How does a binder get a grip on a surface that is part grease and part polar backbone? This site, on a luciferase domain-containing protein, mixes hydrophobic side chains in loops with exposed peptide groups and nearby charges. A helical minibinder has to cover the first without leaving the others short of partners as water is pushed aside.

The target sequence is: MLLESLRQELLSWNGVSEHPHRFGGVEFRYKNKELGHLHGENLVDFPFPKLVRDELIQARLADPHHVLPNSGWVSFWIKGEQDIPHLLKLFKMQYDRITKK

The 84-residue binder starts as: GSEEELTPEEFRRVIREIGYSEQEVLDLFADAQQAARNGGELSEENQRRLRRLIRRLRALRVPVARFQRRVEREIREAVARAAQ

In silico complex, binder last:
Amino acid sequence: MLLESLRQELLSWNGVSEHPHRFGGVEFRYKNKELGHLHGENLVDFPFPKLVRDELIQARLADPHHVLPNSGWVSFWIKGEQDIPHLLKLFKMQYDRITKK
Amino acid sequence: GSEEELTPEEFRRVIREIGYSEQEVLDLFADAQQAARNGGELSEENQRRLRRLIRRLRALRVPVARFQRRVEREIREAVARAAQ
Repeated sequence: MLLESLRQELLSWNGVSEHPHRFGGVEFRYKNKELGHLHGENLVDFPFPKLVRDELIQARLADPHHVLPNSGWVSFWIKGEQDIPHLLKLFKMQYDRITKK
Repeated sequence: GSEEELTPEEFRRVIREIGYSEQEVLDLFADAQQAARNGGELSEENQRRLRRLIRRLRALRVPVARFQRRVEREIREAVARAAQ
């Protein structure tokens, strides 16, 4: 399964759980706060504050959200397993921000 | 029910009258929802934009809750279309 190693690593983080997301997707949370969610195996969306989103877009580390392009949300289009380290970095940024690490 | 939600036609009319683009409204409400749900911060700029939007809705006698429900539906439908 393309994203199994991503899933296993995220679930190993303290307080992280997996939940259904609409349209058959999967959402990862720290306790009751969303870290990000998957649509199938092709797309991950992250709910960042707008200033963090702006920095990520400027650094070319993520794309504007595919439906909400001027919001704090970002999108990342997954090409394959080679993207997993980058995806983990984005999830870690969110995790550290929410847990204040 | 249908009485609690703007129709698409009413929504488009209201958008024209409040001076925001539809995309701007969707983005702003998405950020406001995220701040409320996950405890994030809405920027001072977006707080001002939201207050202005609400003031204009009230001037048009459009209940904010009905407008918000339509915005949420528009977002859900756009995400569903993109998932096709």

Every structure and outcome here is a prediction model's best guess, and none has been measured. Each round changes the parent sequence, meaning the best design so far, and is judged against it.

What does A82T do near the end of the binder's fourth helix? Ala82 only grazes the target's His66 and Val67. The variant ranks far lower than the parent sequence, and the model cannot place it reliably on the target. So light a contact offers little explanation for so large a drop.

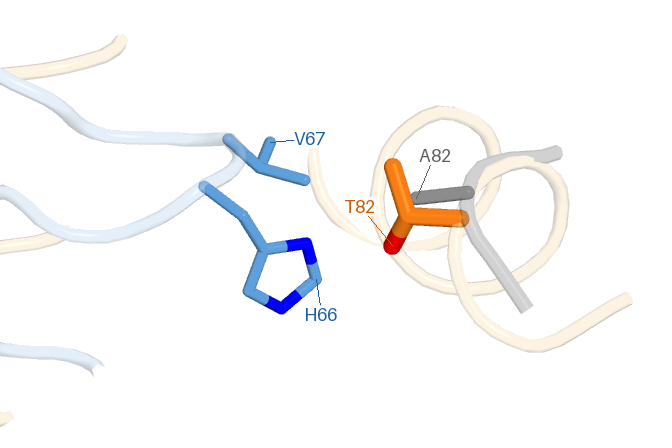
A82T overlaid on the parent's pose near target His66 and Val67, with the old side chain gray, the new one orange and target residues blue. These views use one predicted model apiece and draw its polar contacts as dashes; the text follows the consensus of the predictions, so the two can differ.

How do D31L and N38Q fare together in helix 2? Asp31 rests on the target's Ser71 and hydrogen-bonds to its Gly72 backbone, while Asn38 leans on target Lys33. The pair is predicted to be very harmful, leaving no trustworthy complex. Leucine's side chain cannot form that hydrogen bond, a plausible cause, though the two substitutions are not separated.

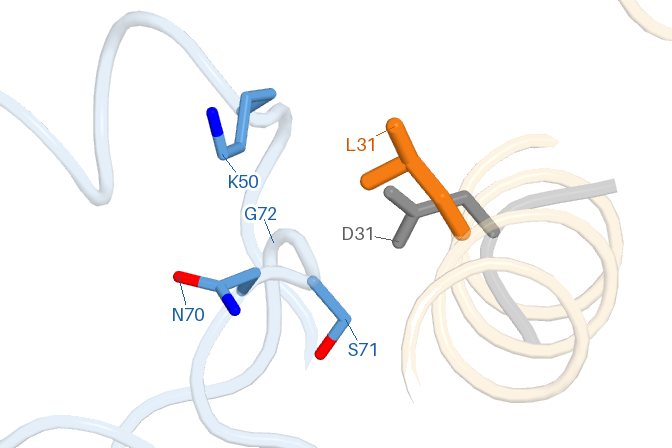
D31L overlaid on the parent's pose, with target Asn70, Ser71 and Gly72.

What happens when D27R reverses a charge on the same helix? Asp27 lies against the target's Leu68, Asn70 and Ser71, and hydrogen-bonds to the Asn70 backbone. This design scores far below its parent, with its position unresolved. Arginine may be a poor match for a stretch of loop that accommodates a short acid.

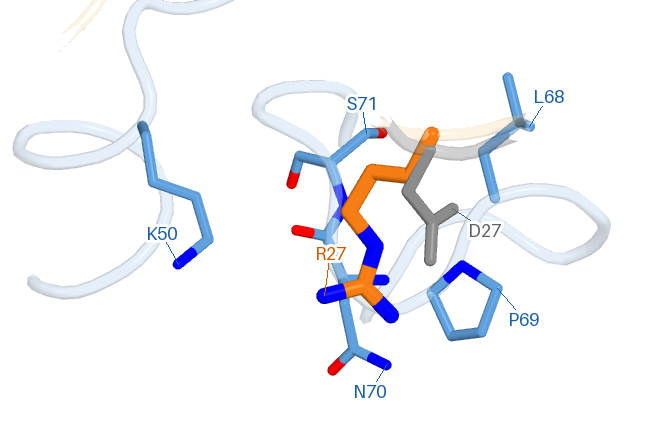
D27R superimposed on the parent's pose beside target Leu68, Asn70 and Ser71.

What about changing both helices, with N38H and V79I? Asn38 meets the target's Lys33, and Val79, in helix 4, sits against its hydrophobic Phe23 and Val67. The result ranks far lower, and no dependable arrangement emerges. Either the histidine ring or isoleucine's extra carbon could crowd the interface.

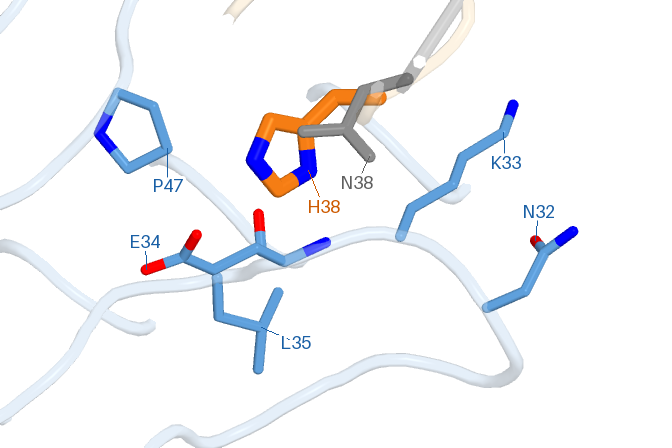
N38H overlaid on the parent's pose near target Asn32, Lys33 and Glu34.

What follows from removing a methyl group with A82G? Ala82 is in only faint contact with target His66 and Val67. The substitution is predicted to be strongly harmful, and the binder's placement becomes uncertain. Flexible glycine might fray the end of the helix, but the contacts do not settle the matter.

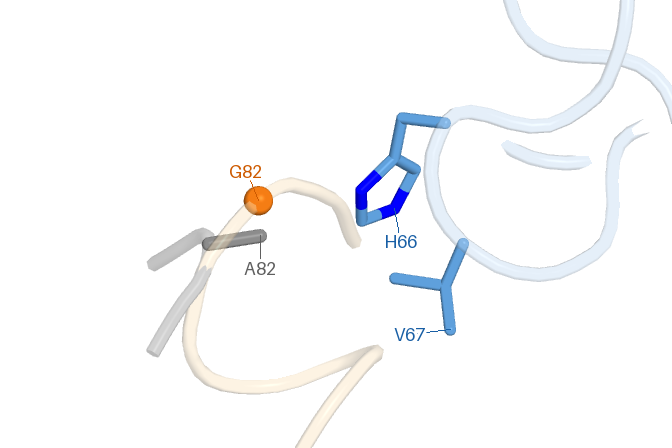
A82G laid onto the parent's pose beside target His66 and Val67.

How does helix 4 respond to the larger hydrophobic side chain of A78L? Ala78 sits against the target's Val67. Leucine scores far below alanine and yields no convincing complex. The helix probably passes too close to the target loop here to fit much more than a methyl group.

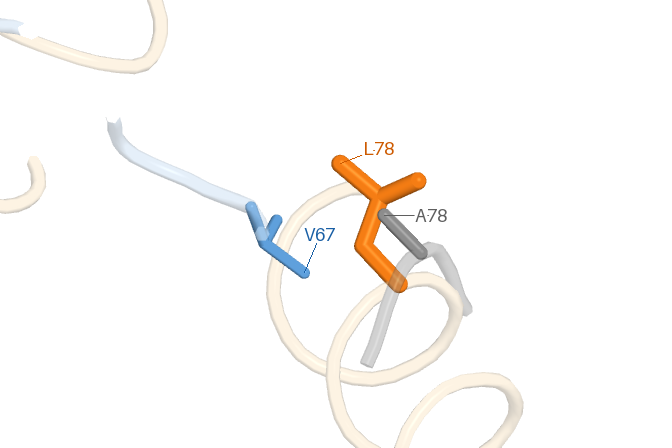
A78L overlaid on the parent's pose next to target Val67.

And an aromatic ring in helix 2, through A30F? Ala30 touches the target's Leu68, as does the binder's Ile75. The design ranks far lower, without a reliable docked position. Phenylalanine suits leucine chemically, so the likelier problem is space where both helices converge on one target residue.

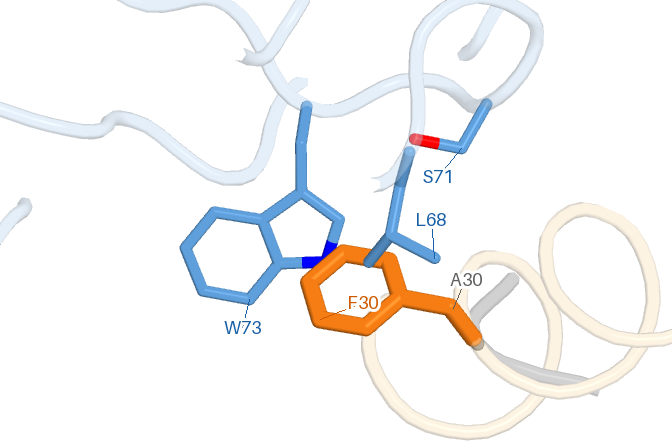
A30F superimposed on the parent's pose among target Leu68, Ser71 and Trp73.

What does S43T do in the loop after helix 2? Ser43 has no consistent contact with the target. The variant ranks higher and becomes the parent sequence. Thr43 now brushes the target's Lys50 and Leu51. Threonine keeps the hydroxyl and adds a methyl group, which may supply a little nonpolar contact or steady the binder's loop.

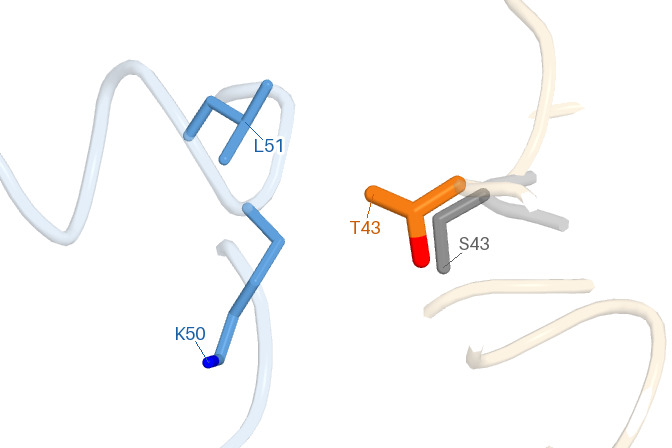
S43T with target Lys50 and Leu51.

How does this new parent take D31E with R37E? Asp31 contacts target Ser71 and bonds to the Gly72 backbone. Arg37, also in helix 2, forms a salt bridge with the target's Glu27 while sitting near the like charge of its Arg29. The pair scores far below the parent and cannot be placed with confidence. Glutamate's extra length might spoil the backbone bond at position 31, or the charge reversal at 37 might cost the salt bridge.

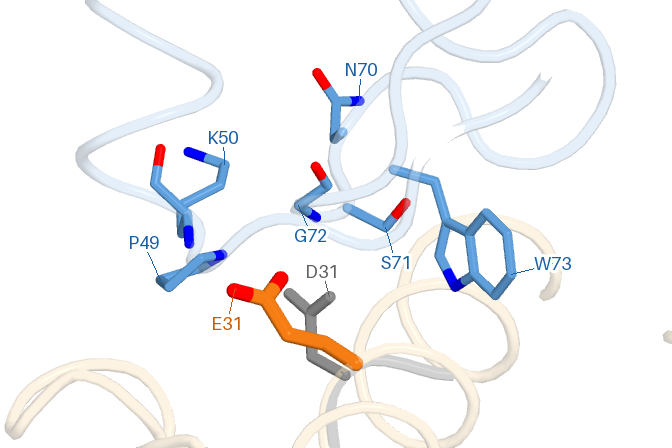
D31E overlaid on the parent's pose near target Lys50, Ser71 and Gly72.

Where does a smaller polar residue, from D27S, leave the design? Asp27 spans target Leu68, Asn70 and Ser71, with a hydrogen bond to the Asn70 backbone. The change is predicted to be very harmful, and the modelled complex is unreliable. Serine can hydrogen-bond, but it may lack the reach or the charge that this spot favors.

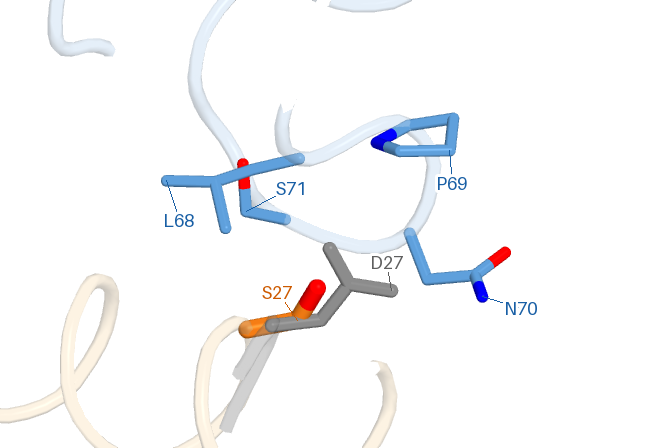
D27S beside target Leu68, Pro69, Asn70 and Ser71.

What if that position turns hydrophobic, with D27L? Aspartate's neighbors on the target include nonpolar Leu68 as well as polar Asn70 and Ser71. Leucine ranks far lower, with no clear way of docking. It branches much as aspartate does, which suggests that shape alone cannot stand in for the carboxylate.

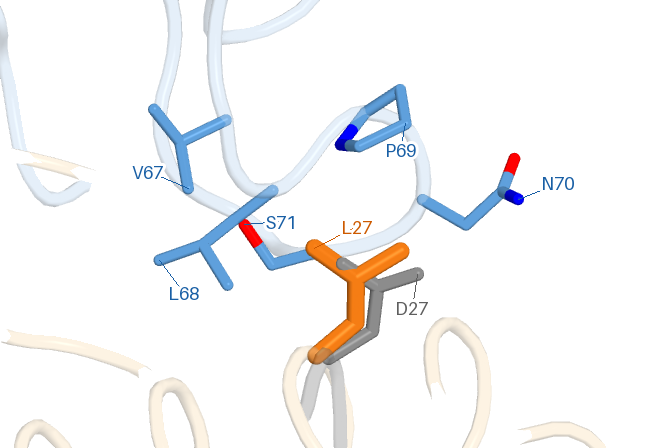
D27L laid onto the parent's pose along target Val67 to Ser71.

How does the modest enlargement A78V compare? In the current parent, Ala78 just skims the target's Val67. Valine scores far below it, and the model finds no firm placement. Both larger residues tried here fare badly, consistent with tight clearance, and valine is also a poorer helix former than alanine.

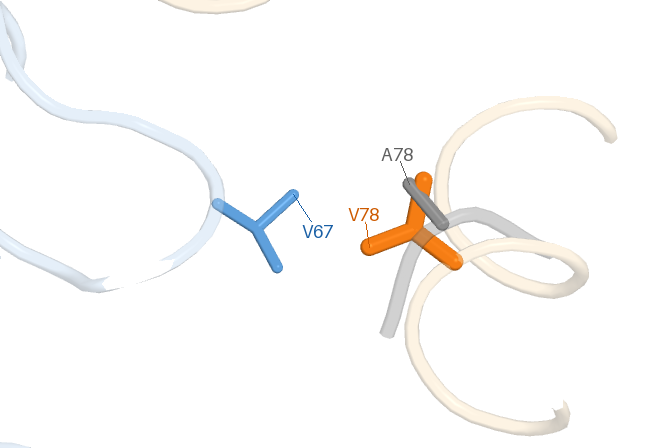
A78V overlaid on the parent's pose next to target Val67.

What is the effect of A80G, further along helix 4? Ala80 rests against the ring of target Phe23. The variant ranks about level with the parent sequence and is not carried forward. Gly80 keeps only a glancing contact with Phe23, so the methyl group seems to add little, perhaps because the binder's Val79 also covers that ring.

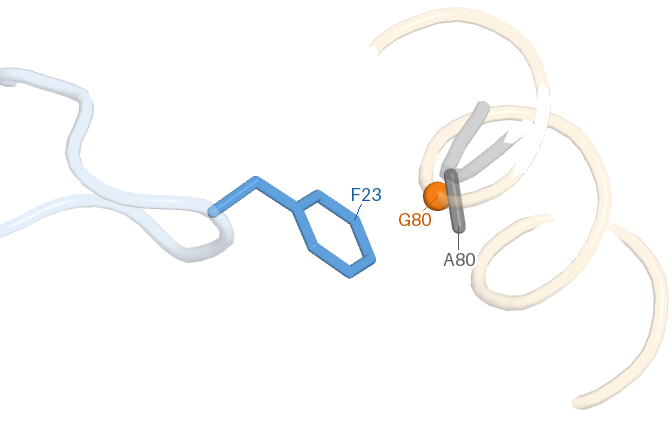
A80G beside target Phe23.

What comes of shortening an amide in helix 2 with Q34N? Gln34 lies on the target's Pro47 and hydrogen-bonds to its backbone. This design scores far above the parent and replaces it. Asn34 keeps both interactions and also bonds to the backbone of target Phe48. Nearby, binder Arg37 gains a hydrogen bond to the target's Asn32 backbone and contact with its Glu34, while binder Asn38 reaches target Ile98. The shorter side chain probably lines its amide up better with the target backbone, and it has less flexibility to give up.

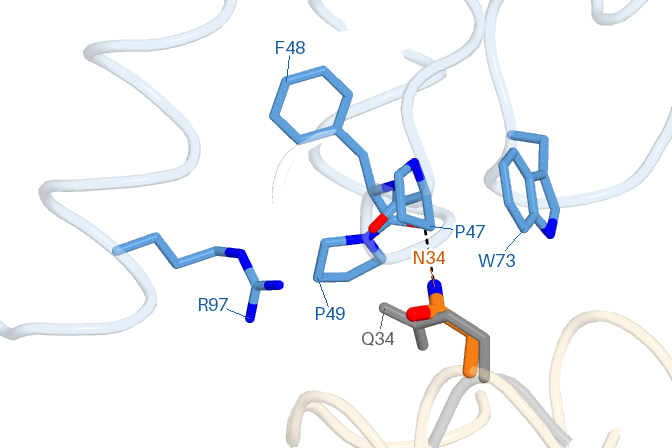
Q34N with target Pro47, Phe48, Pro49 and Trp73.

How does trading an acid for an amide, D31Q, play out? Asp31 still touches target Ser71 and bonds to the Gly72 backbone. The trade is predicted to be severely harmful, leaving the binder's position in doubt. Glutamine can form hydrogen bonds, so aspartate's length, charge or both appear to matter.

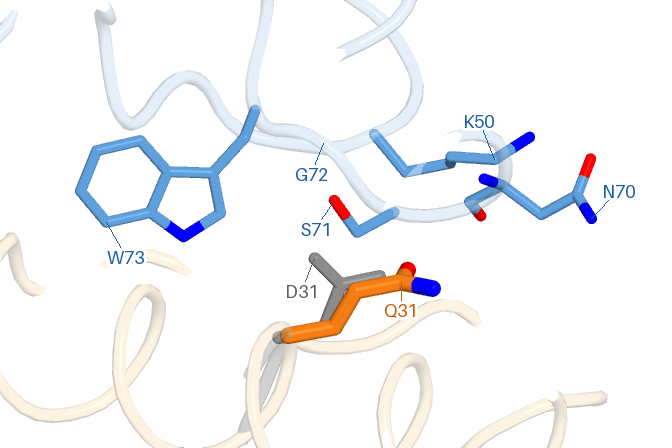
D31Q superimposed on the parent's pose near target Ser71, Gly72 and Trp73.

What do G40A and A82T do in combination? Gly40, in the binder's loop, lightly touches target Arg97, and Ala82 grazes target His66 and Val67. The pair ranks higher, and both join Thr43 and Asn34 in the parent sequence. Ala40 settles on the target's Pro49, Thr82 hydrogen-bonds to its His66, and binder Ala83 meets its His39. Binder Arg37 loses its salt bridge and its bond to target Asn32, but also leaves the like charge of target Arg29.

Added packing and a partner for the threonine hydroxyl may outweigh those losses. Since A82T alone ranks far lower in the starting design, its effect seems to depend on context, and neither substitution can claim this gain by itself.

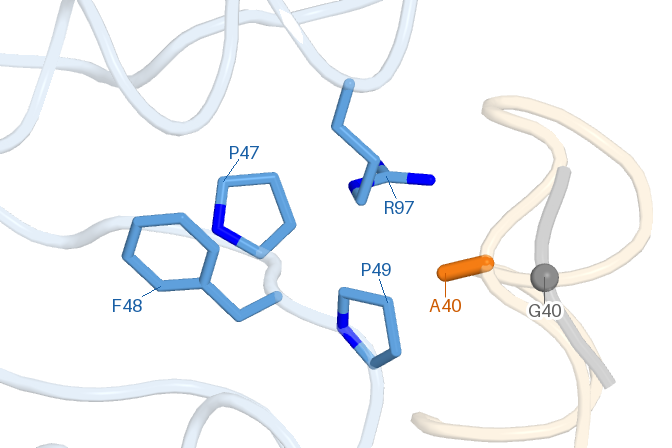
G40A with target Pro47, Phe48, Pro49 and Arg97.

What happens when D27N and R37T remove opposite charges from helix 2? Asp27 lies against target Leu68, Asn70 and Ser71, while Arg37 now only brushes target Asn32 and Lys33. The variant scores below the parent. Asn27 keeps the same neighbors and Thr37 just reaches Lys33, so the contacts explain little. Losing the negative charge at 27 would fit the earlier rounds, but threonine could also weaken the helix.

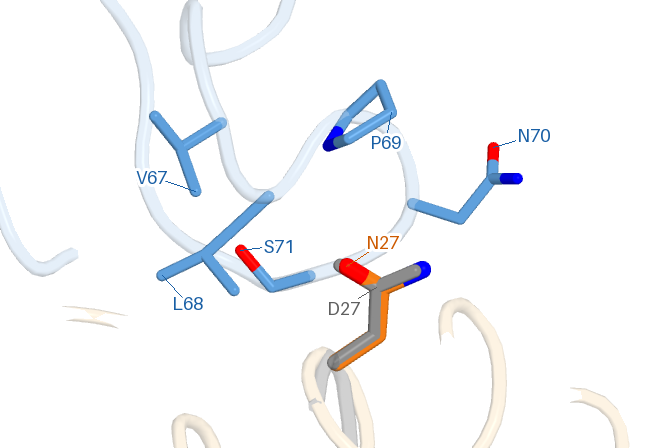
D27N beside target Leu68, Asn70 and Ser71.

How does a flexible, nonpolar side chain do, with D31M? Asp31 retains its contact with target Ser71 and its bond to the Gly72 backbone. Methionine ranks far lower and gives no credible complex. Like leucine, glutamate and glutamine here, it lacks the combination of short reach and a carboxylate that this loop seems to prefer.

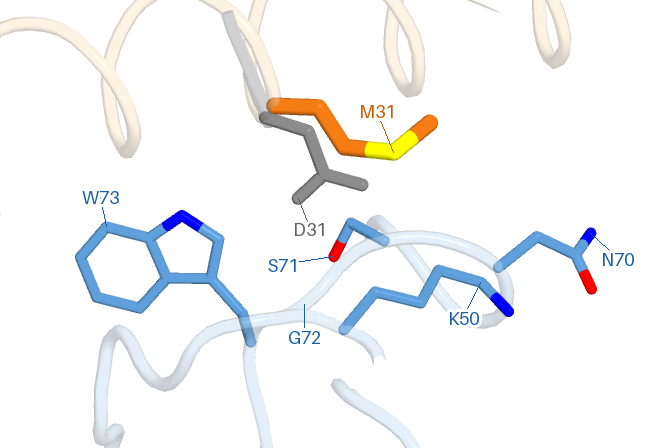
D31M overlaid on the parent's pose near target Ser71, Gly72 and Trp73.

The best design overall carries Q34N, G40A, S43T and A82T. It ranks far higher than the start, and its interface is predicted with confidence.

Its sequence is: GSEEELTPEEFRRVIREIGYSEQEVLDLFADAQNAARNGAELTEENQRRLRRLIRRLRALRVPVARFQRRVEREIREAVARTAQ

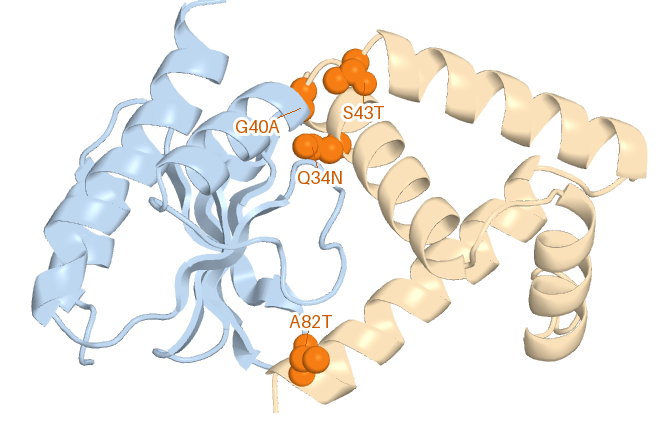
The final complex, with the target pale blue, the binder pale orange and the side chains that differ from the start as orange spheres.

The predictions favor a binder that meets this target's backbone with short polar side chains from helix 2. That means Asp27 against the target's Leu68, Asn70 and Ser71, Asp31 bonded to its Gly72, and Asn34 bonded to its Pro47 and Phe48. Binder Gln23 and Asn38 add backbone bonds in the final model, though neither is tested alone.

For the hydrophobic patches, the favored design keeps alanine at binder positions 30 and 78, with Ile75 and Val79 helping to cover the target's Leu68, Val67 and Phe23. At the edges it makes small additions: Thr43 against target Lys50 and Leu51 and, as a pair, Ala40 on target Pro49 with Thr82 bonded to target His66. The predictions argue against replacing either aspartate, enlarging Ala30 or Ala78, or putting glycine at position 82.